The starting design is a 94-residue minibinder that lays its second helix across a helical face of its target, a DUF1896 domain-containing protein from Runella.

Target sequence: MNSTDLDFFELYLTDFLQSDFPELLRKLSSSEIKTLLTVRASNATTAFENARREGLTVMAAQEVAIHSLVKGLDFSIYNFLHDTLEKEFKQIFETLTQQQRLVPILLSFCAPLNDFILQYEIDDTPTKQIRYSLIVNTLSQALAKVV

Starting binder sequence: MVLIFEFEDDDDEDAREFFRRVVRRVAEEFERHVGSVRRIRVRIGRHEIIVYVDSDDIEEGYFYLRMLLLVIWRKFRRRYRGRFSGFPFFYRFR

Backbone model:
Amino acid sequence: MNSTDLDFFELYLTDFLQSDFPELLRKLSSSEIKTLLTVRASNATTAFENARREGLTVMAAQEVAIHSLVKGLDFSIYNFLHDTLEKEFKQIFETLTQQQRLVPILLSFCAPLNDFILQYEIDDTPTKQIRYSLIVNTLSQALAKVV
Amino acid sequence: MVLIFEFEDDDDEDAREFFRRVVRRVAEEFERHVGSVRRIRVRIGRHEIIVYVDSDDIEEGYFYLRMLLLVIWRKFRRRYRGRFSGFPFFYRFR
Repeated sequence: MNSTDLDFFELYLTDFLQSDFPELLRKLSSSEIKTLLTVRASNATTAFENARREGLTVMAAQEVAIHSLVKGLDFSIYNFLHDTLEKEFKQIFETLTQQQRLVPILLSFCAPLNDFILQYEIDDTPTKQIRYSLIVNTLSQALAKVV
Repeated sequence: MVLIFEFEDDDDEDAREFFRRVVRRVAEEFERHVGSVRRIRVRIGRHEIIVYVDSDDIEEGYFYLRMLLLVIWRKFRRRYRGRFSGFPFFYRFR
């Protein structure tokens, strides 16, 4: 494994965090972000090397490495909010997108709704429907304060 | 080493245009990270997109194009979540 491979794991993780966990990036300092990237990319490099040593193909070894790289980052609250706003409040979603206000507003919703949305992810199907409706109602109230 | 994406006439036009933009942007980002050592080029056609990597090592080239594919797929899946059960365009390596 050469330094170019480590750079690609860091590139992948950077893009992944920007896309799925932007609220985490806003919370962490530049030093903390560099440590997060370096540690996880190093672990992914080790996982890739071990998988190759065990005889896995480059493709399979990359999949093992990516799994290690993003371990513990299985559910994106930011993307859940993005998708929910797009689905349930489409006109507002399009307006905020055009005004370039969508991302800051979604980020402002992450912390207040964190635990509620995480509980939704683990709920069984009947409870999940009820909790989804409560999340939508809460978003409607929060959006009324912004629009 | 070459990664080829193929479009059918009945594919969603908005999805195809988004996909073209994503491929171009991701390839540019990757080239900036490896550009002094490796070149990554993109050719955009009506029915295909071809991504080239200029590498002396076939395994290295395949690694780069696979990582690029995984980044592209994640961005596309993120944008169109729920509309496709899997990656919606045919692709192959050459």

Binder residues F63, Y64, M67 and V71 cover a largely hydrophobic patch that includes the target's F8, F9, Y12, F48 and V58, while F30 reaches in from the binder's first helix. Further along, the binder's R74, K75 and R81 pair with acidic target residues. These structures, and every change in binding described here, come from computation rather than measurement. Each variant is compared with the parent sequence, meaning the best design up to that point.

The first substitution is L70N, at a second-helix leucine that only grazes the target's Y12 and I66. Predicted affinity rises, and the variant becomes the parent sequence. The asparagine hydrogen-bonds to target Q62 and rests against I66, although binder Y62 loses its contact with target M59. The likely benefit is that an amide gives the target's glutamine a partner, which a leucine side chain cannot do.

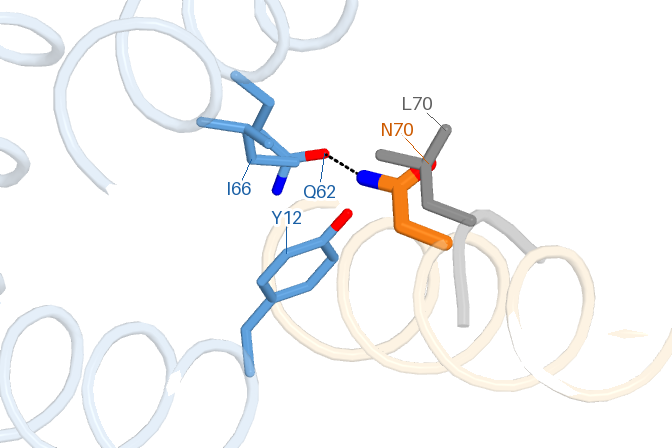
L70N, with the old side chain in gray, the new one in orange and target residues Y12, Q62 and I66 in blue. Each close-up shows one of several predicted models, with close polar atoms joined by dashes; the text goes by what most predictions agree on, which may be fewer bonds.

F87R changes a loop phenylalanine that has no consistent contact with the target. The result is a large predicted loss, and the substitution is dropped. No reliable bound arrangement emerges, and the contacts do not explain why. Perhaps the ring supports the binder's own fold.

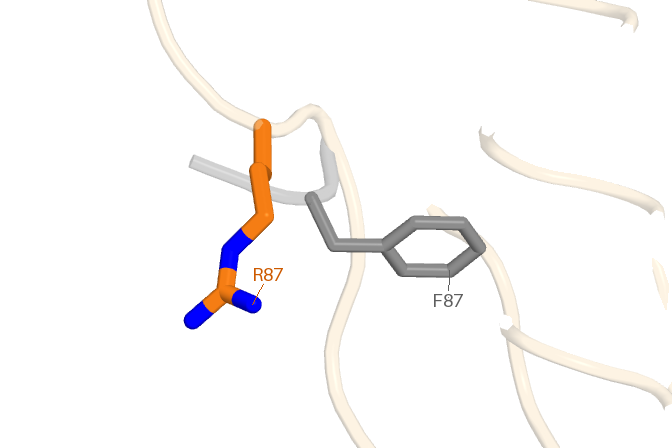
F87R, with no target residue near enough to be drawn.

R74N/R78Y replaces two arginines on the second helix. R74 forms a salt bridge with target D15 and touches F16, while R78 pairs with target D20 and touches N79. The modelled interaction gets much weaker, so both arginines stay. The variant cannot be placed with confidence, plausibly because it removes two positive charges facing an acidic surface, though neither substitution is tested alone.

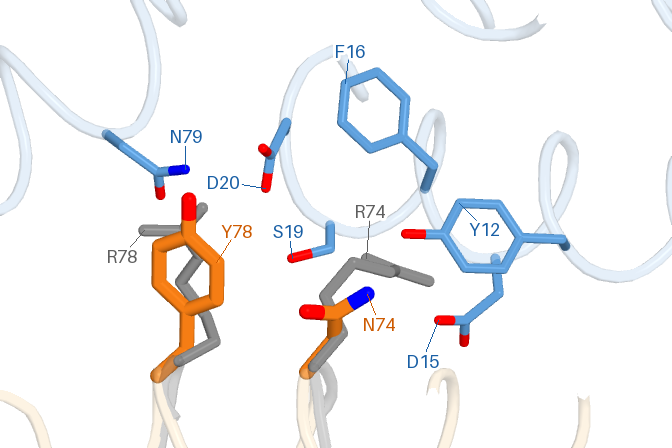
R74N/R78Y laid onto the parent's pose, with target Y12, D15, F16, S19, D20 and N79.

In F30T/M67F, the first-helix phenylalanine that lies against target F8 and L11 becomes threonine, and the methionine nestled among target F8, F9, Y12 and Q62 becomes phenylalanine. Predicted affinity falls sharply, and the parent sequence stands. With no dependable pose to inspect, the cause is open: threonine may cover too little hydrophobic surface, or a rigid ring may not fit where flexible methionine did.

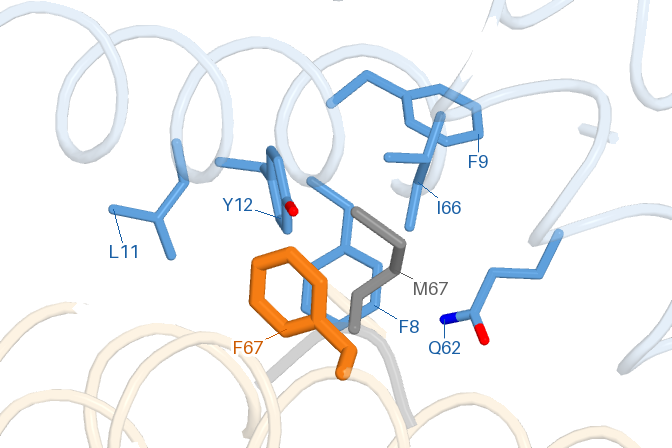
M67F among target F8, F9, L11, Y12, Q62 and I66.

F30L/E59Y puts leucine in place of that same ring beside target F8 and L11, and replaces a second-helix glutamate that pairs with target R52 and touches V58. This variant is predicted to bind far more weakly and is set aside. Its position on the target is uncertain. Leucine preserves hydrophobic character, so the missing aromatic shape, the missing salt bridge or both could be responsible.

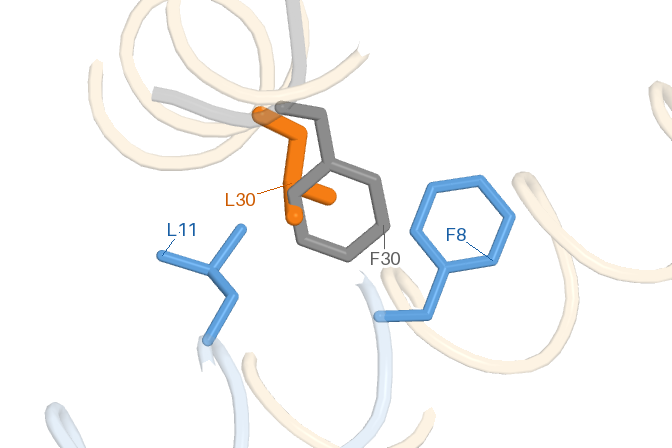
F30L beside target F8 and L11.

F30I/F63P changes F30 together with a phenylalanine surrounded by target D5, F8, F9, F48, V58 and Q62, the last also held by a backbone hydrogen bond. The predicted effect is strongly negative, and neither substitution is kept. No convincing complex forms in the model. Proline removes the ring and tends to distort helices, making it a natural suspect, but the isoleucine may contribute.

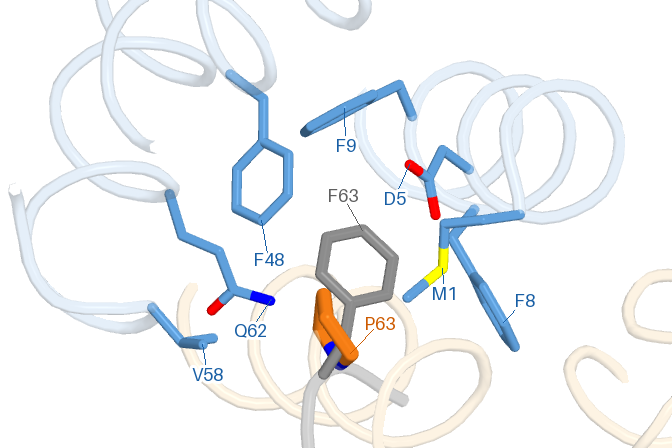
F63P laid onto the parent's pose, with target M1, D5, F8, F9, F48, V58 and Q62.

F30I/R81M combines the same change beside target F8 and L11 with replacement of a loop arginine that pairs with target D83. A large predicted loss leaves the parent sequence in place, and again there is no trustworthy pose. All four variants lacking F30 fare badly, which suggests that the ring matters, although each carries a second change. Here that change removes the charge needed for a salt bridge.

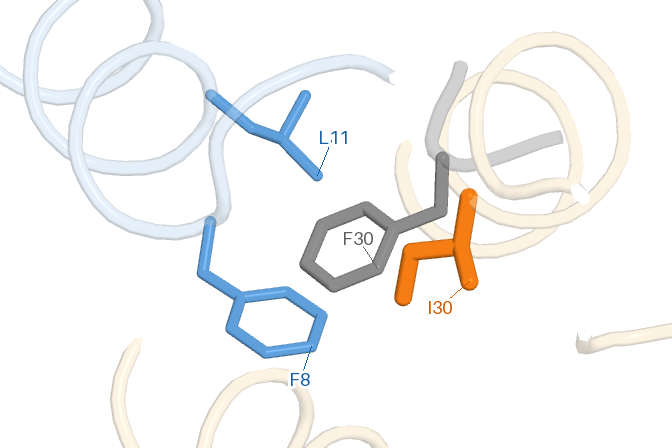
F30I next to target F8 and L11.

N70D/V71I alters neighbors on the second helix: the asparagine that meets target Q62 and I66, and a valine resting on target Y12. The modelled interaction becomes far weaker, and the pair is discarded. The binder has no well-defined placement. Aspartate resembles asparagine in shape, but its side chain cannot donate a hydrogen bond and its charge is costly to bury. That may be the problem, though the isoleucine's effect cannot be separated.

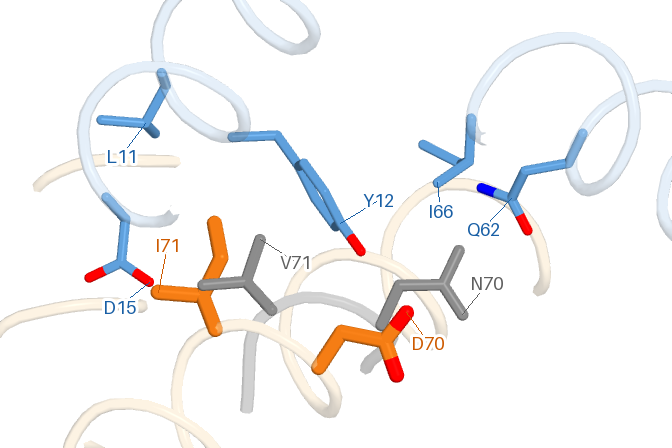
N70D/V71I with target L11, Y12, D15, Q62 and I66.

N70L/R94D returns the partner of target Q62 to leucine and reverses the charge of a fourth-strand residue with no lasting target contact. Predicted affinity falls, so N70 and R94 remain. The leucine once more only brushes target Y12 and I66, D94 finds no steady partner, and binder Y62 loses touch with target V58. This mirrors the first variant and supports the value of the asparagine's hydrogen bond.

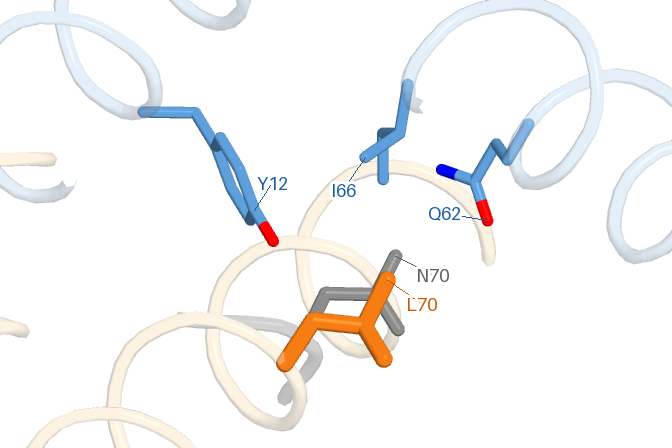
N70L near target Y12, Q62 and I66.

F63Y adds a single hydroxyl to the ring enclosed by target D5, F8, F9, F48, V58 and Q62. The variant is predicted to bind much more weakly and is not retained. It yields no reliable pose, and this time one substitution accounts for the result. The pocket probably has too little room for the hydroxyl, or strips it of water without supplying a suitable hydrogen bond.

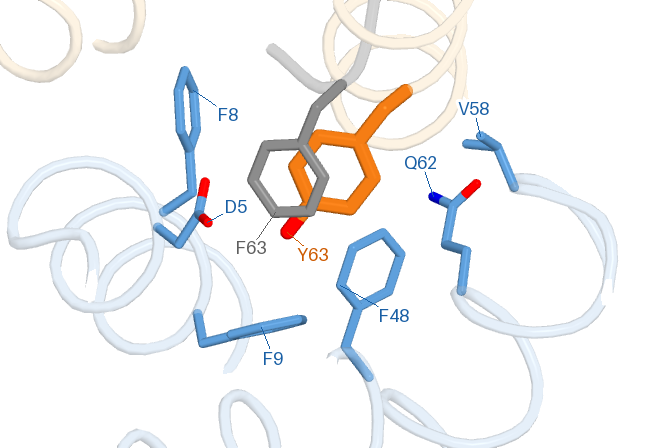
F63Y among target D5, F8, F9, F48, V58 and Q62.

R66Q/R74Q exchanges two second-helix arginines for glutamine. R66 lies against target M59 and Q62, while R74 touches target F16 and pairs with D15. Predicted affinity drops steeply, and the parent sequence is unchanged. The bound arrangement is unresolved. Both variants that neutralize R74 do poorly, pointing toward its salt bridge without isolating it.

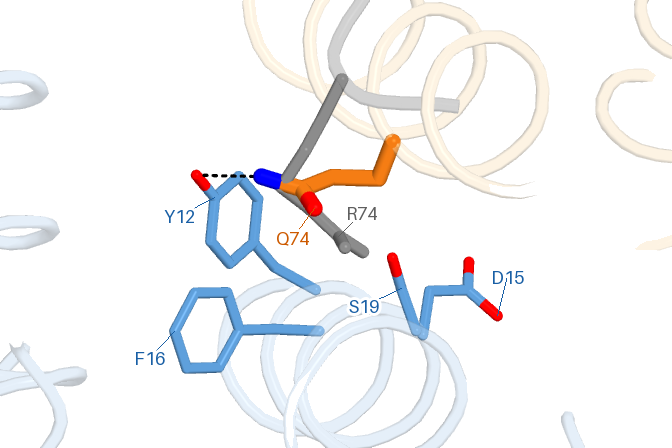
R74Q with target Y12, D15, F16 and S19.

F63V/R66M changes the ring in the target's aromatic pocket along with the arginine beside target M59 and Q62. The predicted effect is negative, and the variant is left behind. V63 keeps the backbone hydrogen bond to target Q62 but packs only against F48. M66 still touches target M59, and binder R74 gains a hydrogen bond to target Y12. Valine likely underfills the pocket, which seems less disruptive than introducing tyrosine's hydroxyl.

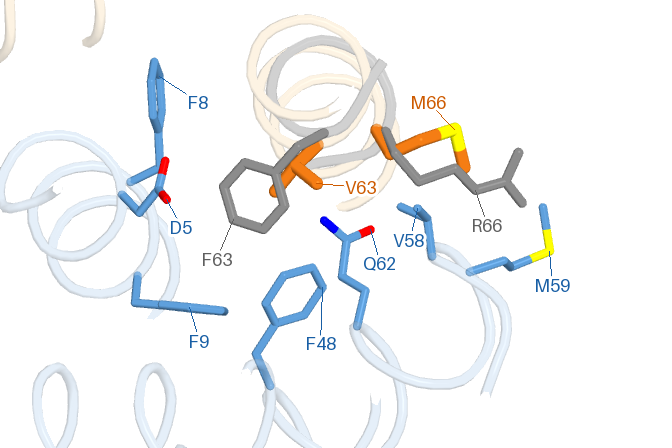
F63V/R66M with target D5, F8, F9, F48, V58, M59 and Q62.

E29K/H33N changes two first-helix residues that touch target L11, with the glutamate also lying close to target D15. There is a predicted gain, and both substitutions enter the parent sequence. K29 forms a salt bridge with target D15 and a hydrogen bond to Q18, while N33 has no steady contact. Other contacts shift: binder R32 now reaches target L11, for example, and binder E59 loses its bridge to target R52. Turning charge repulsion into attraction is the likeliest explanation, though the two substitutions are only tested together.

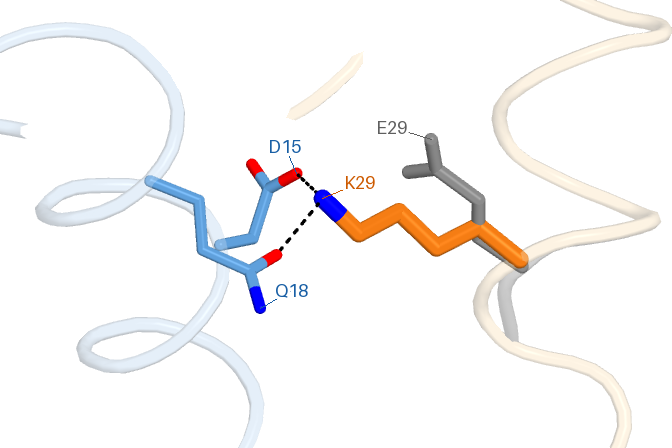
E29K, with the previous binder laid onto the new pose beside target D15 and Q18.

R66S/V71F shrinks the arginine against target M59 and Q62 and enlarges the valine on target Y12. The modelled interaction gets much stronger, making this the new parent sequence. F71 contacts both L11 and Y12 on the target, while S66 only skims the surface. Binder F30 regains target F8, and binder K29 and N33 meet target L11, although the lysine's hydrogen bond to Q18 is lost. The new ring probably covers the hydrophobic patch more fully, and the small serine may help the helix settle. Either or both could drive the change.

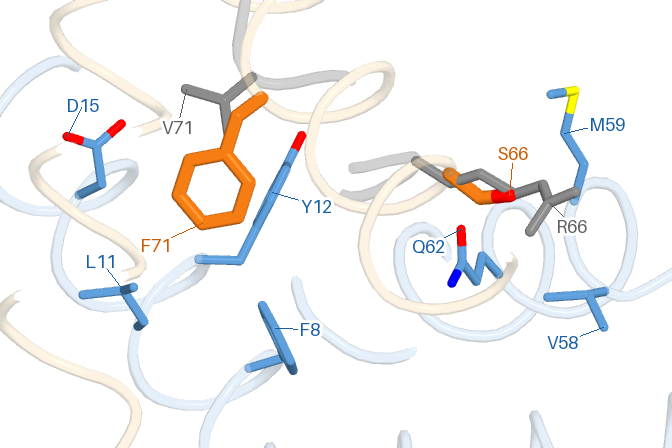
R66S/V71F with target F8, L11, Y12, D15, V58, M59 and Q62.

R16K/Y52E alters a first-helix arginine and a third-strand tyrosine, neither in regular contact with the target. The variant is predicted to bind more tightly, and both substitutions are carried forward. Neither new residue makes a steady target contact, so the interface offers no explanation.

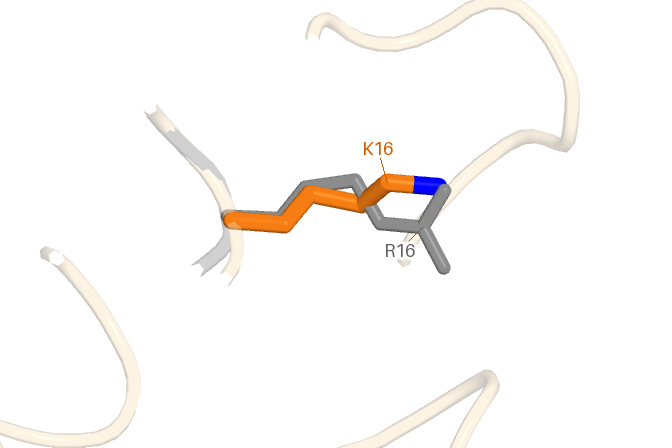
R16K, with no target residue close enough to show.

That variant is the best design overall. It carries R16K/E29K/H33N/Y52E/R66S/L70N/V71F, has a confidently modelled interface and is predicted to bind far more tightly than the starting design.

Final binder sequence: MVLIFEFEDDDDEDAKEFFRRVVRRVAEKFERNVGSVRRIRVRIGRHEIIVEVDSDDIEEGYFYLSMLLNFIWRKFRRRYRGRFSGFPFFYRFR

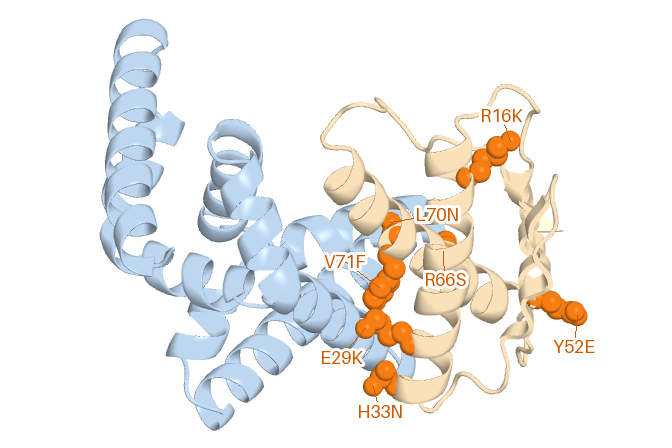
The whole final complex, with the target in pale blue, the binder in pale orange and side chains that differ from the start as orange spheres.

For this target, the predictions favor a closely fitted hydrophobic center. The clearest preference is for phenylalanine at binder position 63, against target F8, F48 and V58. Around it, binder F30, M67 and F71 cover target F8, F9, L11 and Y12, though the evidence for these three comes from paired substitutions. Binder position 70 favors a neutral amide that can hydrogen-bond to target Q62, while position 66 can be as small as serine, at least alongside F71.

At the rim, the predictions favor complementary charge: binder K29, R74 and K75 around target D15, binder R78 and R81 toward the acidic patch of target D83 and E86, and binder E59 opposite target R52. They argue against tyrosine at binder position 63 and arginine in place of F87, even though that loop residue has no steady target contact. With less certainty, they also discourage proline or valine at 63, a smaller residue at 30, a negative charge at 29 or 70, and neutralizing the arginines that face the target's acidic residues.